Substitutions in a minibinder against a CdiI C-terminal domain-containing protein

The target was a CdiI C-terminal domain-containing protein from Actinomycetes.

Target sequence: MEVASLDPPPRMRDAVGATGRITIGDFSEIFFMDLSYWGVDQYERSWRSALRHLLSGDGSISCLVSSITEPSTSNFVFTWPLYRLTEDVAVRNSILFLDELDSPFDAEQPWKSVRPRRVTDEDGDRISEWRVSIAAIREFLVGPPASSAE

Starting binder sequence: MKKIRNLYQILQIKVEEAGNDKEVLEFYDIFMDYLQKKKDEGDDDDEEEYEELLKELEELKKKI

Folding the sequences together gives this model.
Amino acid sequence: MEVASLDPPPRMRDAVGATGRITIGDFSEIFFMDLSYWGVDQYERSWRSALRHLLSGDGSISCLVSSITEPSTSNFVFTWPLYRLTEDVAVRNSILFLDELDSPFDAEQPWKSVRPRRVTDEDGDRISEWRVSIAAIREFLVGPPASSAE
Amino acid sequence: MKKIRNLYQILQIKVEEAGNDKEVLEFYDIFMDYLQKKKDEGDDDDEEEYEELLKELEELKKKI
């Protein structure tokens, strides 16, 4: 996990945010990190908490937050849901619509808002996902955070 | 709705960086369905803003 730039991308010149990059094994994606509610440190701490939750044995489902604004005044959170499988983890890309959740969104435990894994959508089409190994997740957790101050 | 504008900007980044138009088109469709639903609910003072965002998303979708 790393921050690629503290400047917004070219098309986002008026936004308050940064361009981020997440890399876990072969999964890599560039994304917009909204900085109006969380700082970079909070995003990284949330990712590490979500990955520890996934590995703890109490959770087969977890969630990385890629972009969040104040939940009390926001309708959306961008996420990467994580589903622990037999040998690896499925990674998806999803929008959480906060006014459609069964219970209030908990930014400290975002995995509580993630629905169980479905292989196909309501139209019968396969839902796109990536796969990462448990070993790659462990390697990420032992690495230093992108904002390491030491 | 300033939060909706931020979401629109996030979708623009996904268009530019993903390299996979299918996933990006799925996100546009999901978001447009949500906005259309909110516009159709009828009592929201933001109806004109939802219409504007829907038009902007349609224009971006055409560029994919």

All structures and binding effects here were computed rather than measured, and may be mistaken.

Round 1. With methionine in place of Lys3 and phenylalanine in place of Tyr34, the binder ranked lower than the starting design. Neither version could be placed reliably on the target, so no contacts explained the difference.

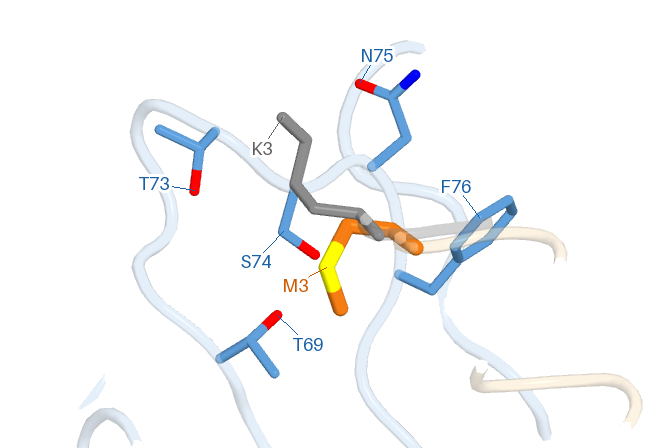
Methionine in place of binder Lys3 near target Ser74, Asn75 and Phe76, with the old side chain gray, the new one orange and target residues blue. In every panel, a dashed line is a polar contact in that particular model; the text goes by what most predictions agree on, which may be fewer bonds.

Round 2. Leucine in place of Glu26 and serine in place of Phe31, both in the binder's second helix, were disfavored by the calculation. The binding arrangement stayed uncertain, and the starting design remained the best design so far.

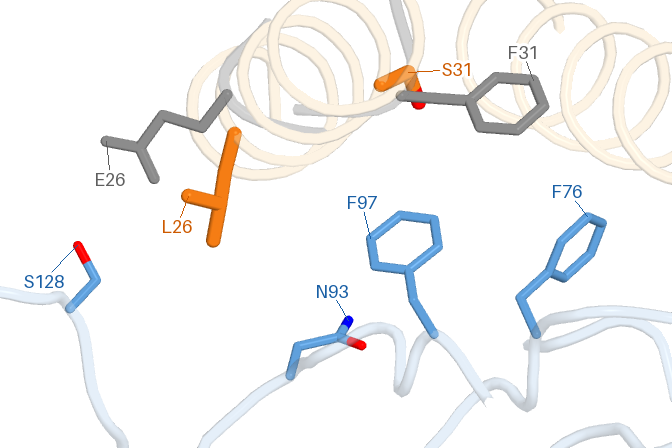
Serine in place of binder Phe31 and leucine in place of Glu26, with target Phe76, Asn93, Phe97 and Ser128.

Round 3. Serine in place of Ile10, in the first helix, and leucine in place of Phe31 left the binder's ranking about the same. There was still no dependable interface to interpret, and neither substitution was kept.

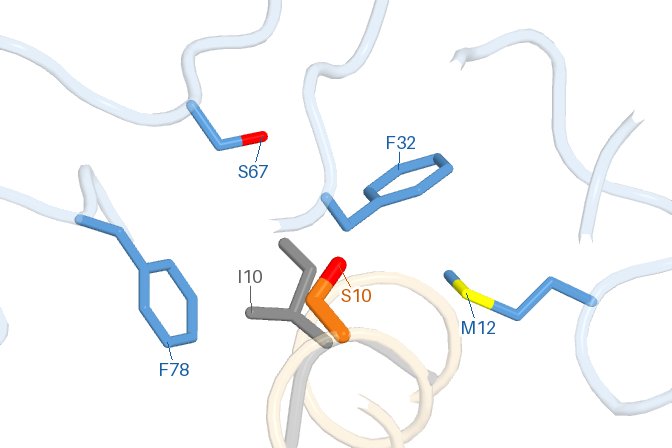
Serine in place of binder Ile10, with target Met12, Phe32, Ser67 and Phe78.

Round 4. Alanine in place of Glu16 and glutamate in place of Lys38, one in each helix, gave a poorer predicted binder. Its position on the target was again unresolved, leaving the cause unknown, and the pair was dropped.

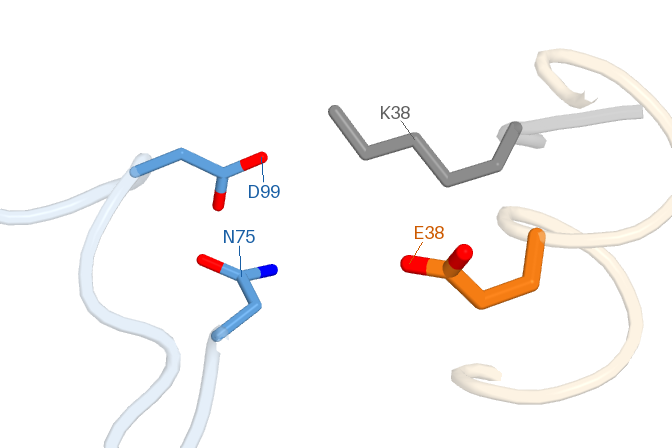
Glutamate in place of binder Lys38, with target Asn75 and Asp99.

Round 5. Phenylalanine in place of Ile13 and glutamine in place of Glu23 ranked higher, and a well-defined complex emerged. On the binder's first helix, Phe13 settled against target Pro9, Met12, Ile30, Phe31 and Phe32. On the second, Gln23 met target Ser128, Glu129 and Trp130. The larger ring plausibly covered a hydrophobic patch, while the neutral amide may have avoided repulsion from target Glu129. Either could have been responsible, and both were carried forward.

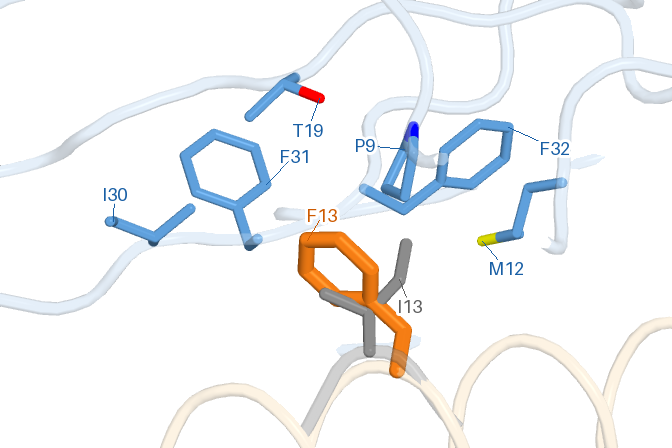
Phenylalanine in place of binder Ile13, with target Pro9, Met12, Ile30, Phe31 and Phe32.

Round 6. The calculation weighed methionine in place of Leu7 with asparagine in place of Ala18, both in the first helix, and favored them. Met7 kept leucine's contacts with target Phe76 and Phe78 and also reached Phe97, as suits a long, flexible side chain among aromatic rings. Where alanine had made no lasting contact, Asn18 touched target Glu29 and hydrogen-bonded to the backbone of target Ile30. Both joined the best design so far, their separate contributions unknown.

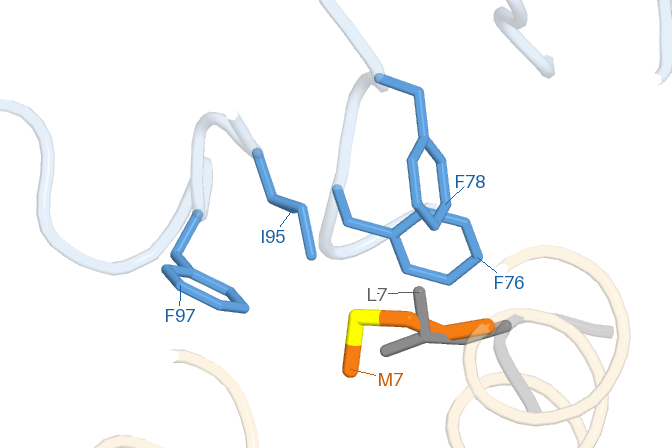
Methionine in place of binder Leu7, with target Phe76, Phe78, Ile95 and Phe97.

Round 7. Leucine in place of Ile10, paired with alanine in place of Lys37, ranked worse. Leu10 retained target Met12, Phe32 and Phe78 and added Phe76. On the second helix, however, Ala37 gave up a glancing contact with target Glu100, and binder Tyr34 stopped packing against target Asp99. Losses at this acidic loop may have outweighed the gain, and neither substitution was kept.

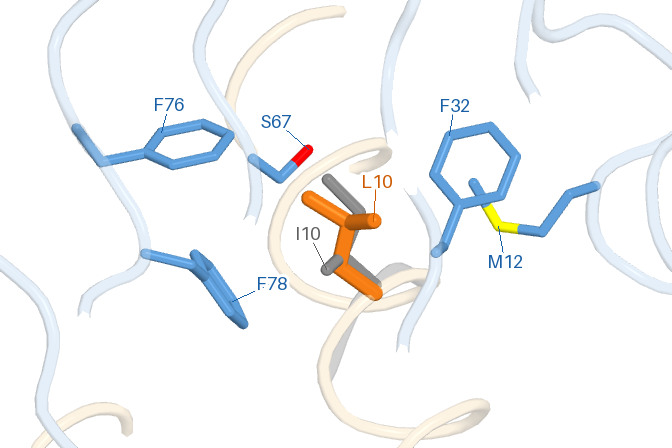
Leucine in place of binder Ile10, with target Met12, Phe32, Phe76 and Phe78.

Round 8. Glutamate in place of Asn18 and leucine in place of Glu26 were disfavored, and the binder could no longer be positioned with confidence. Asn18 had hydrogen-bonded to the backbone of target Ile30, and Glu26 to both the backbone and side chain of target Ser128. Removing these polar anchors was a plausible cause, and both were retained.

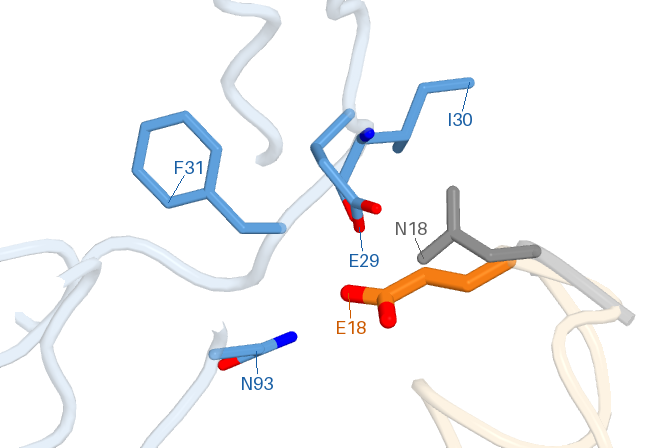
Glutamate in place of binder Asn18, with target Glu29, Ile30, Phe31 and Asn93.

Round 9. Leucine in place of Ile4 and methionine in place of Phe27 made a better predicted binder, which became the best design so far. Position 4, in the first helix, had no persistent target contact in either form. Met27, in the second, kept target Asn93, Ser94 and Ile95 and added Phe78, while binder Gln23 gained a hydrogen bond to the backbone of target Val91. Methionine may have fitted these strands more easily than a rigid ring, though it was not tested alone.

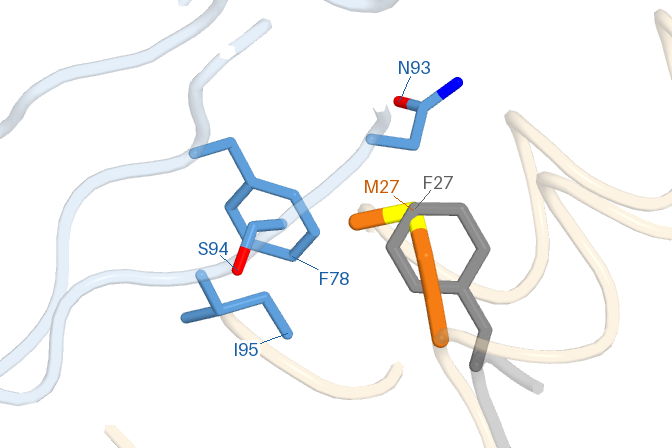
Methionine in place of binder Phe27, with target Phe78, Asn93, Ser94 and Ile95.

Round 10. A binder with threonine in place of Ile30 and isoleucine in place of Tyr34 ranked lower and was set aside. Thr30 lost the packing against target Ser94 and Phe97. Tyr34 had hydrogen-bonded to target Asn75 and Asp99 and rested against Phe97, Asp99 and Glu100, whereas Ile34 reached only Phe97. Both replacements were probably too short for these sites.

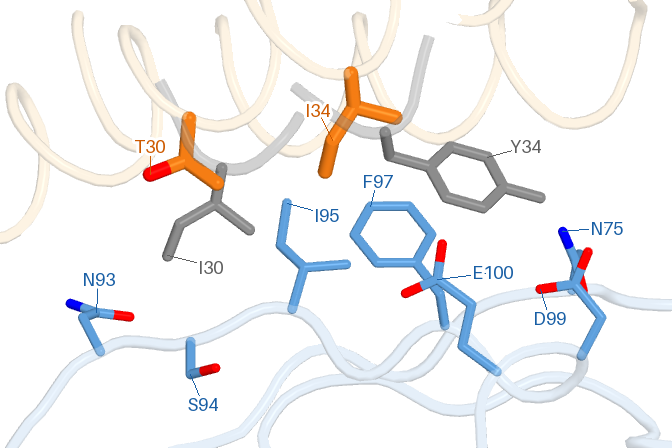
Isoleucine in place of binder Tyr34 and threonine in place of Ile30, with target Asn75, Ser94, Phe97 and Asp99.

Round 11. Histidine in place of Glu26 made no appreciable difference to the ranking. His26 exchanged the hydrogen bonds to target Ser128 for packing against target Ile127, and binder Gln23 shifted its hydrogen bond from the backbone of target Val91 to that of Glu129. The trades apparently balanced, and Glu26 stayed.

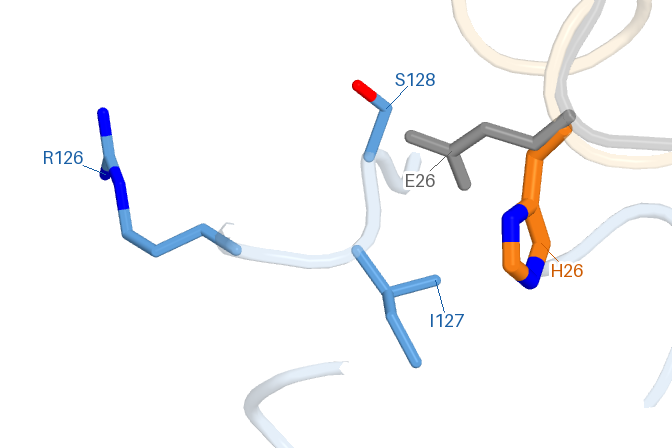
Histidine in place of binder Glu26, with target Arg126, Ile127 and Ser128.

Round 12. Methionine in place of Leu11 and aspartate in place of Glu17, both in the first helix, ranked far worse. Met11 kept target Phe78 and added Ile95, while Asp17 kept target Ile30 and formed a salt bridge with Arg11. Elsewhere, binder Gln9, Glu16 and Asn18 lost packing against target Met12, Arg11 and Ile30, respectively. These mixed changes did not explain so large a drop. The pair was discarded.

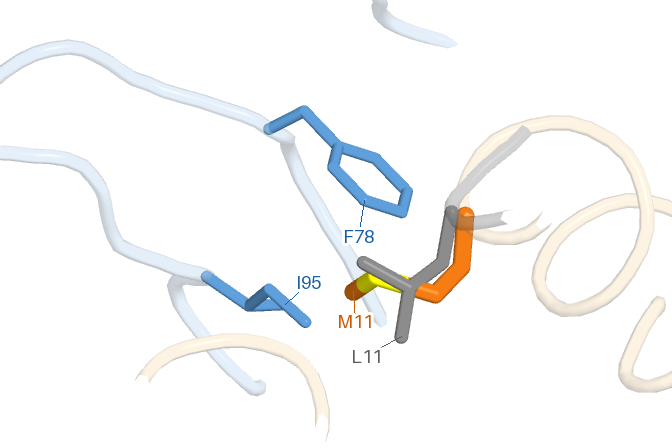
Methionine in place of binder Leu11, with target Phe78 and Ile95.

Round 13. Valine in place of Tyr34, on its own, was disfavored by the calculation. Valine still touched target Phe97 but lost the hydrogen bonds to Asn75 and Asp99, and binder Ile30 and Lys37 lost packing too. This isolated the value of Tyr34, which was kept. Its ring probably served both to cover target Phe97 and to carry a hydroxyl out to polar partners.

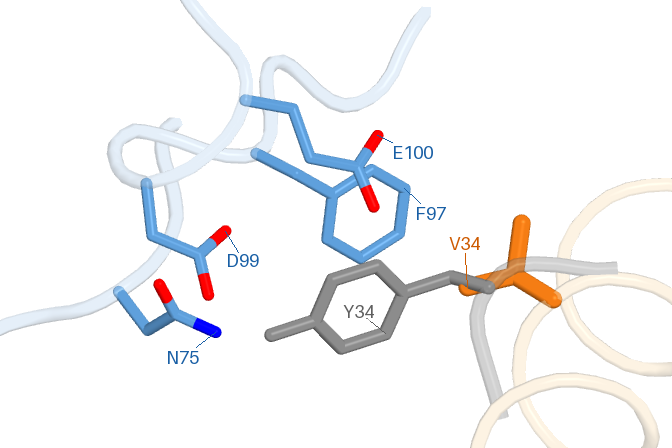
Valine in place of binder Tyr34, with target Asn75, Phe97, Asp99 and Glu100.

Round 14. Tryptophan in place of Glu16 and glutamate in place of Asn18 produced a poorer predicted binder. Trp16 lay against target Pro9 and Pro10 but surrendered a salt bridge with Arg11. Glu18 lost the hydrogen bond to the backbone of target Ile30 and put a negative charge beside target Glu29. Poorer charge matching likely cost more than the new packing offered, and neither was adopted.

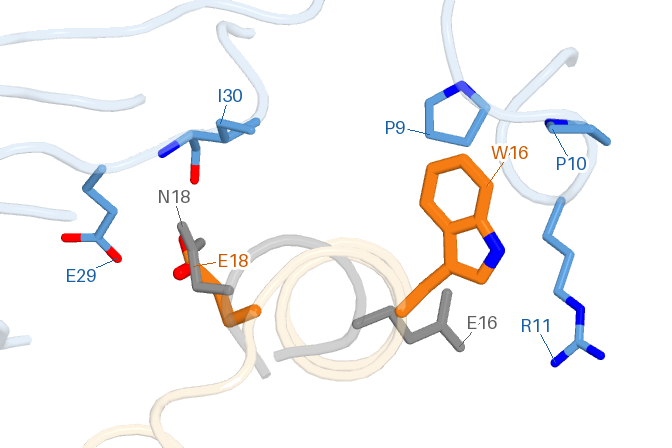
Glutamate in place of binder Asn18 and tryptophan in place of Glu16, with target Pro9, Pro10, Arg11 and Glu29.

Round 15. With methionine in place of Phe13 and glutamine in place of Tyr34, the design ranked far lower and was dropped. Met13 held part of the hydrophobic patch but lost target Met12 and Ile30. Gln34, although polar, did not reproduce tyrosine's hydrogen bonds and touched only target Phe97, while binder Lys37 lost its salt bridge to target Glu100. Disturbing both helices' contacts at once may explain the size of the fall.

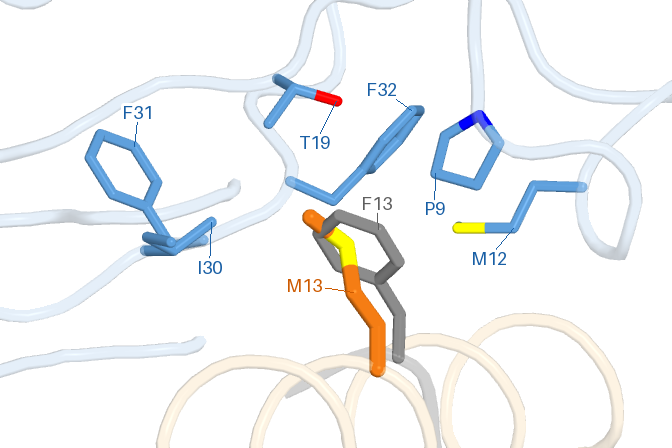
Methionine in place of binder Phe13, with target Pro9, Met12, Thr19, Ile30 and Phe32.

Round 16. Histidine in place of Tyr34 and tyrosine in place of Lys37 ranked worse. His34 kept target Phe97 but hydrogen-bonded to Glu100 instead of Asn75 and Asp99. Tyr37 found no stable partner, forfeiting lysine's salt bridge with target Glu100. The acidic loop seemed better matched by the existing tyrosine and lysine, which remained.

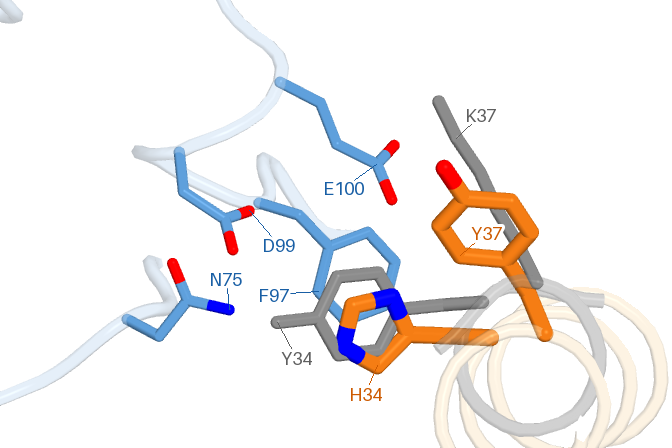
Histidine in place of binder Tyr34 and tyrosine in place of Lys37, with target Asn75, Phe97, Asp99 and Glu100.

Round 17. Leucine in place of Asn6, early in the first helix, was strongly favored by the calculation and carried forward. Asparagine had only grazed target Phe76, whereas leucine packed against it. The binder's N-terminal loop also engaged target Asn75, through backbone hydrogen bonds from Met1 and Lys3 and packing from Lys2. A nonpolar partner for the aromatic ring probably helped seat this whole end of the binder.

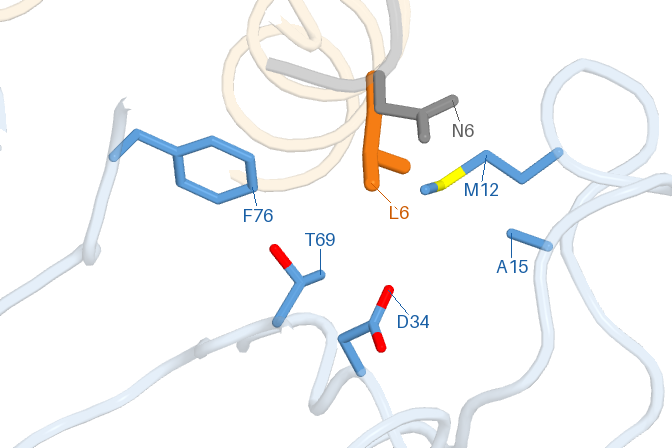
Leucine in place of binder Asn6, with target Met12, Ala15, Thr69 and Phe76.

Round 18. Glutamine in place of Lys3 and alanine in place of Ile30 ranked lower than the best design so far. Gln3 kept target Ser74 and Phe76 and hydrogen-bonded to Thr69, but the N-terminal loop let go of target Asn75. Ala30 lost target Ser94 and scarcely reached Phe97. Either loss could have mattered, and neither substitution was kept.

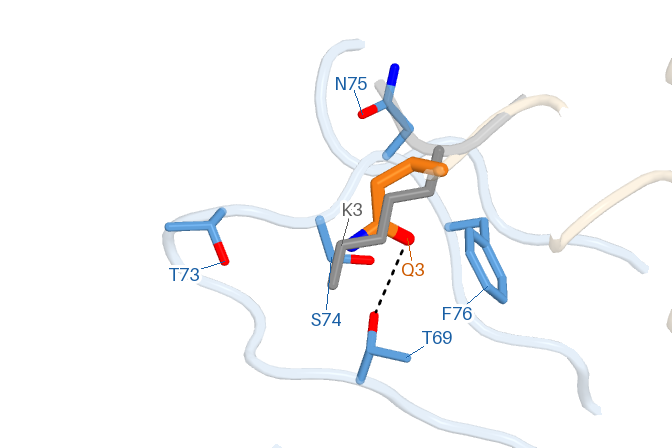
Glutamine in place of binder Lys3, with target Thr69, Ser74, Asn75 and Phe76.

Round 19. Histidine in place of Glu17, together with alanine in place of Ile30, gave a poorer predicted binder and was not adopted. His17 touched target Ile30 as glutamate had. Binder Ala30 again only brushed target Phe97, and binder Lys38 lost a salt bridge with target Glu100. Every design with a smaller residue at binder position 30 ranked lower, suggesting that bulk mattered there, although that change was never made alone.

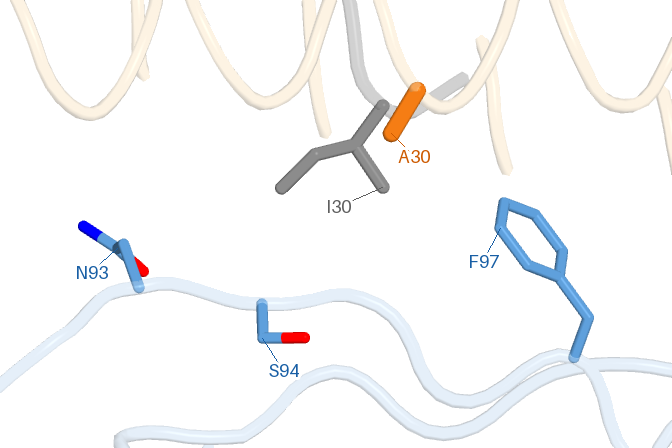
Alanine in place of binder Ile30, with target Asn93, Ser94 and Phe97.

The best design overall came from round 17 and ranked far higher than the start, with a confidently predicted interface. It carried the new residues Leu4, Leu6, Met7, Phe13, Asn18, Gln23 and Met27.

Final binder sequence: MKKLRLMYQILQFKVEENGNDKQVLEMYDIFMDYLQKKKDEGDDDDEEEYEELLKELEELKKKI

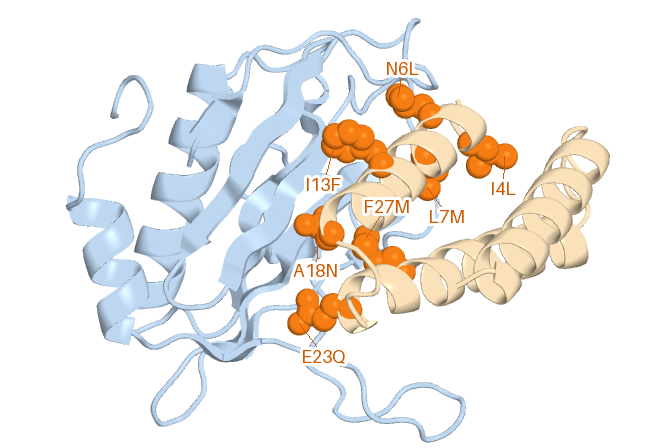
The final complex, with the target pale blue, the binder pale orange and side chains that differ from the start as orange spheres.

The predictions favored a binder that covered the target's aromatic surface with nonpolar side chains. Binder Leu6, Met7, Ile10, Leu11, Met27 and Ile30 together covered target Phe76, Phe78 and Phe97, with leucine at position 6 the clearest single gain. An aromatic ring at binder position 13 suited the patch around target Pro9, Ile30 and Phe32.

Around this core, the calculation preferred matched polar groups on the binder: neutral amides at 18 and 23 to bond with the target backbone, glutamate at 16 facing target Arg11, tyrosine at 34 reaching target Asn75 and Asp99, and lysines at 37 and 38 beside the acidic loop. Position 26 accepted either glutamate or histidine.

The predictions argued against replacing binder Tyr34, shrinking positions 13 or 30, placing a negative charge at 18 or removing the positive one at 37, and strongly against combining methionine at 11 with aspartate at 17. Only positions 6, 26 and 34 were changed singly, so the other preferences remained inferences from paired substitutions and modelled contacts.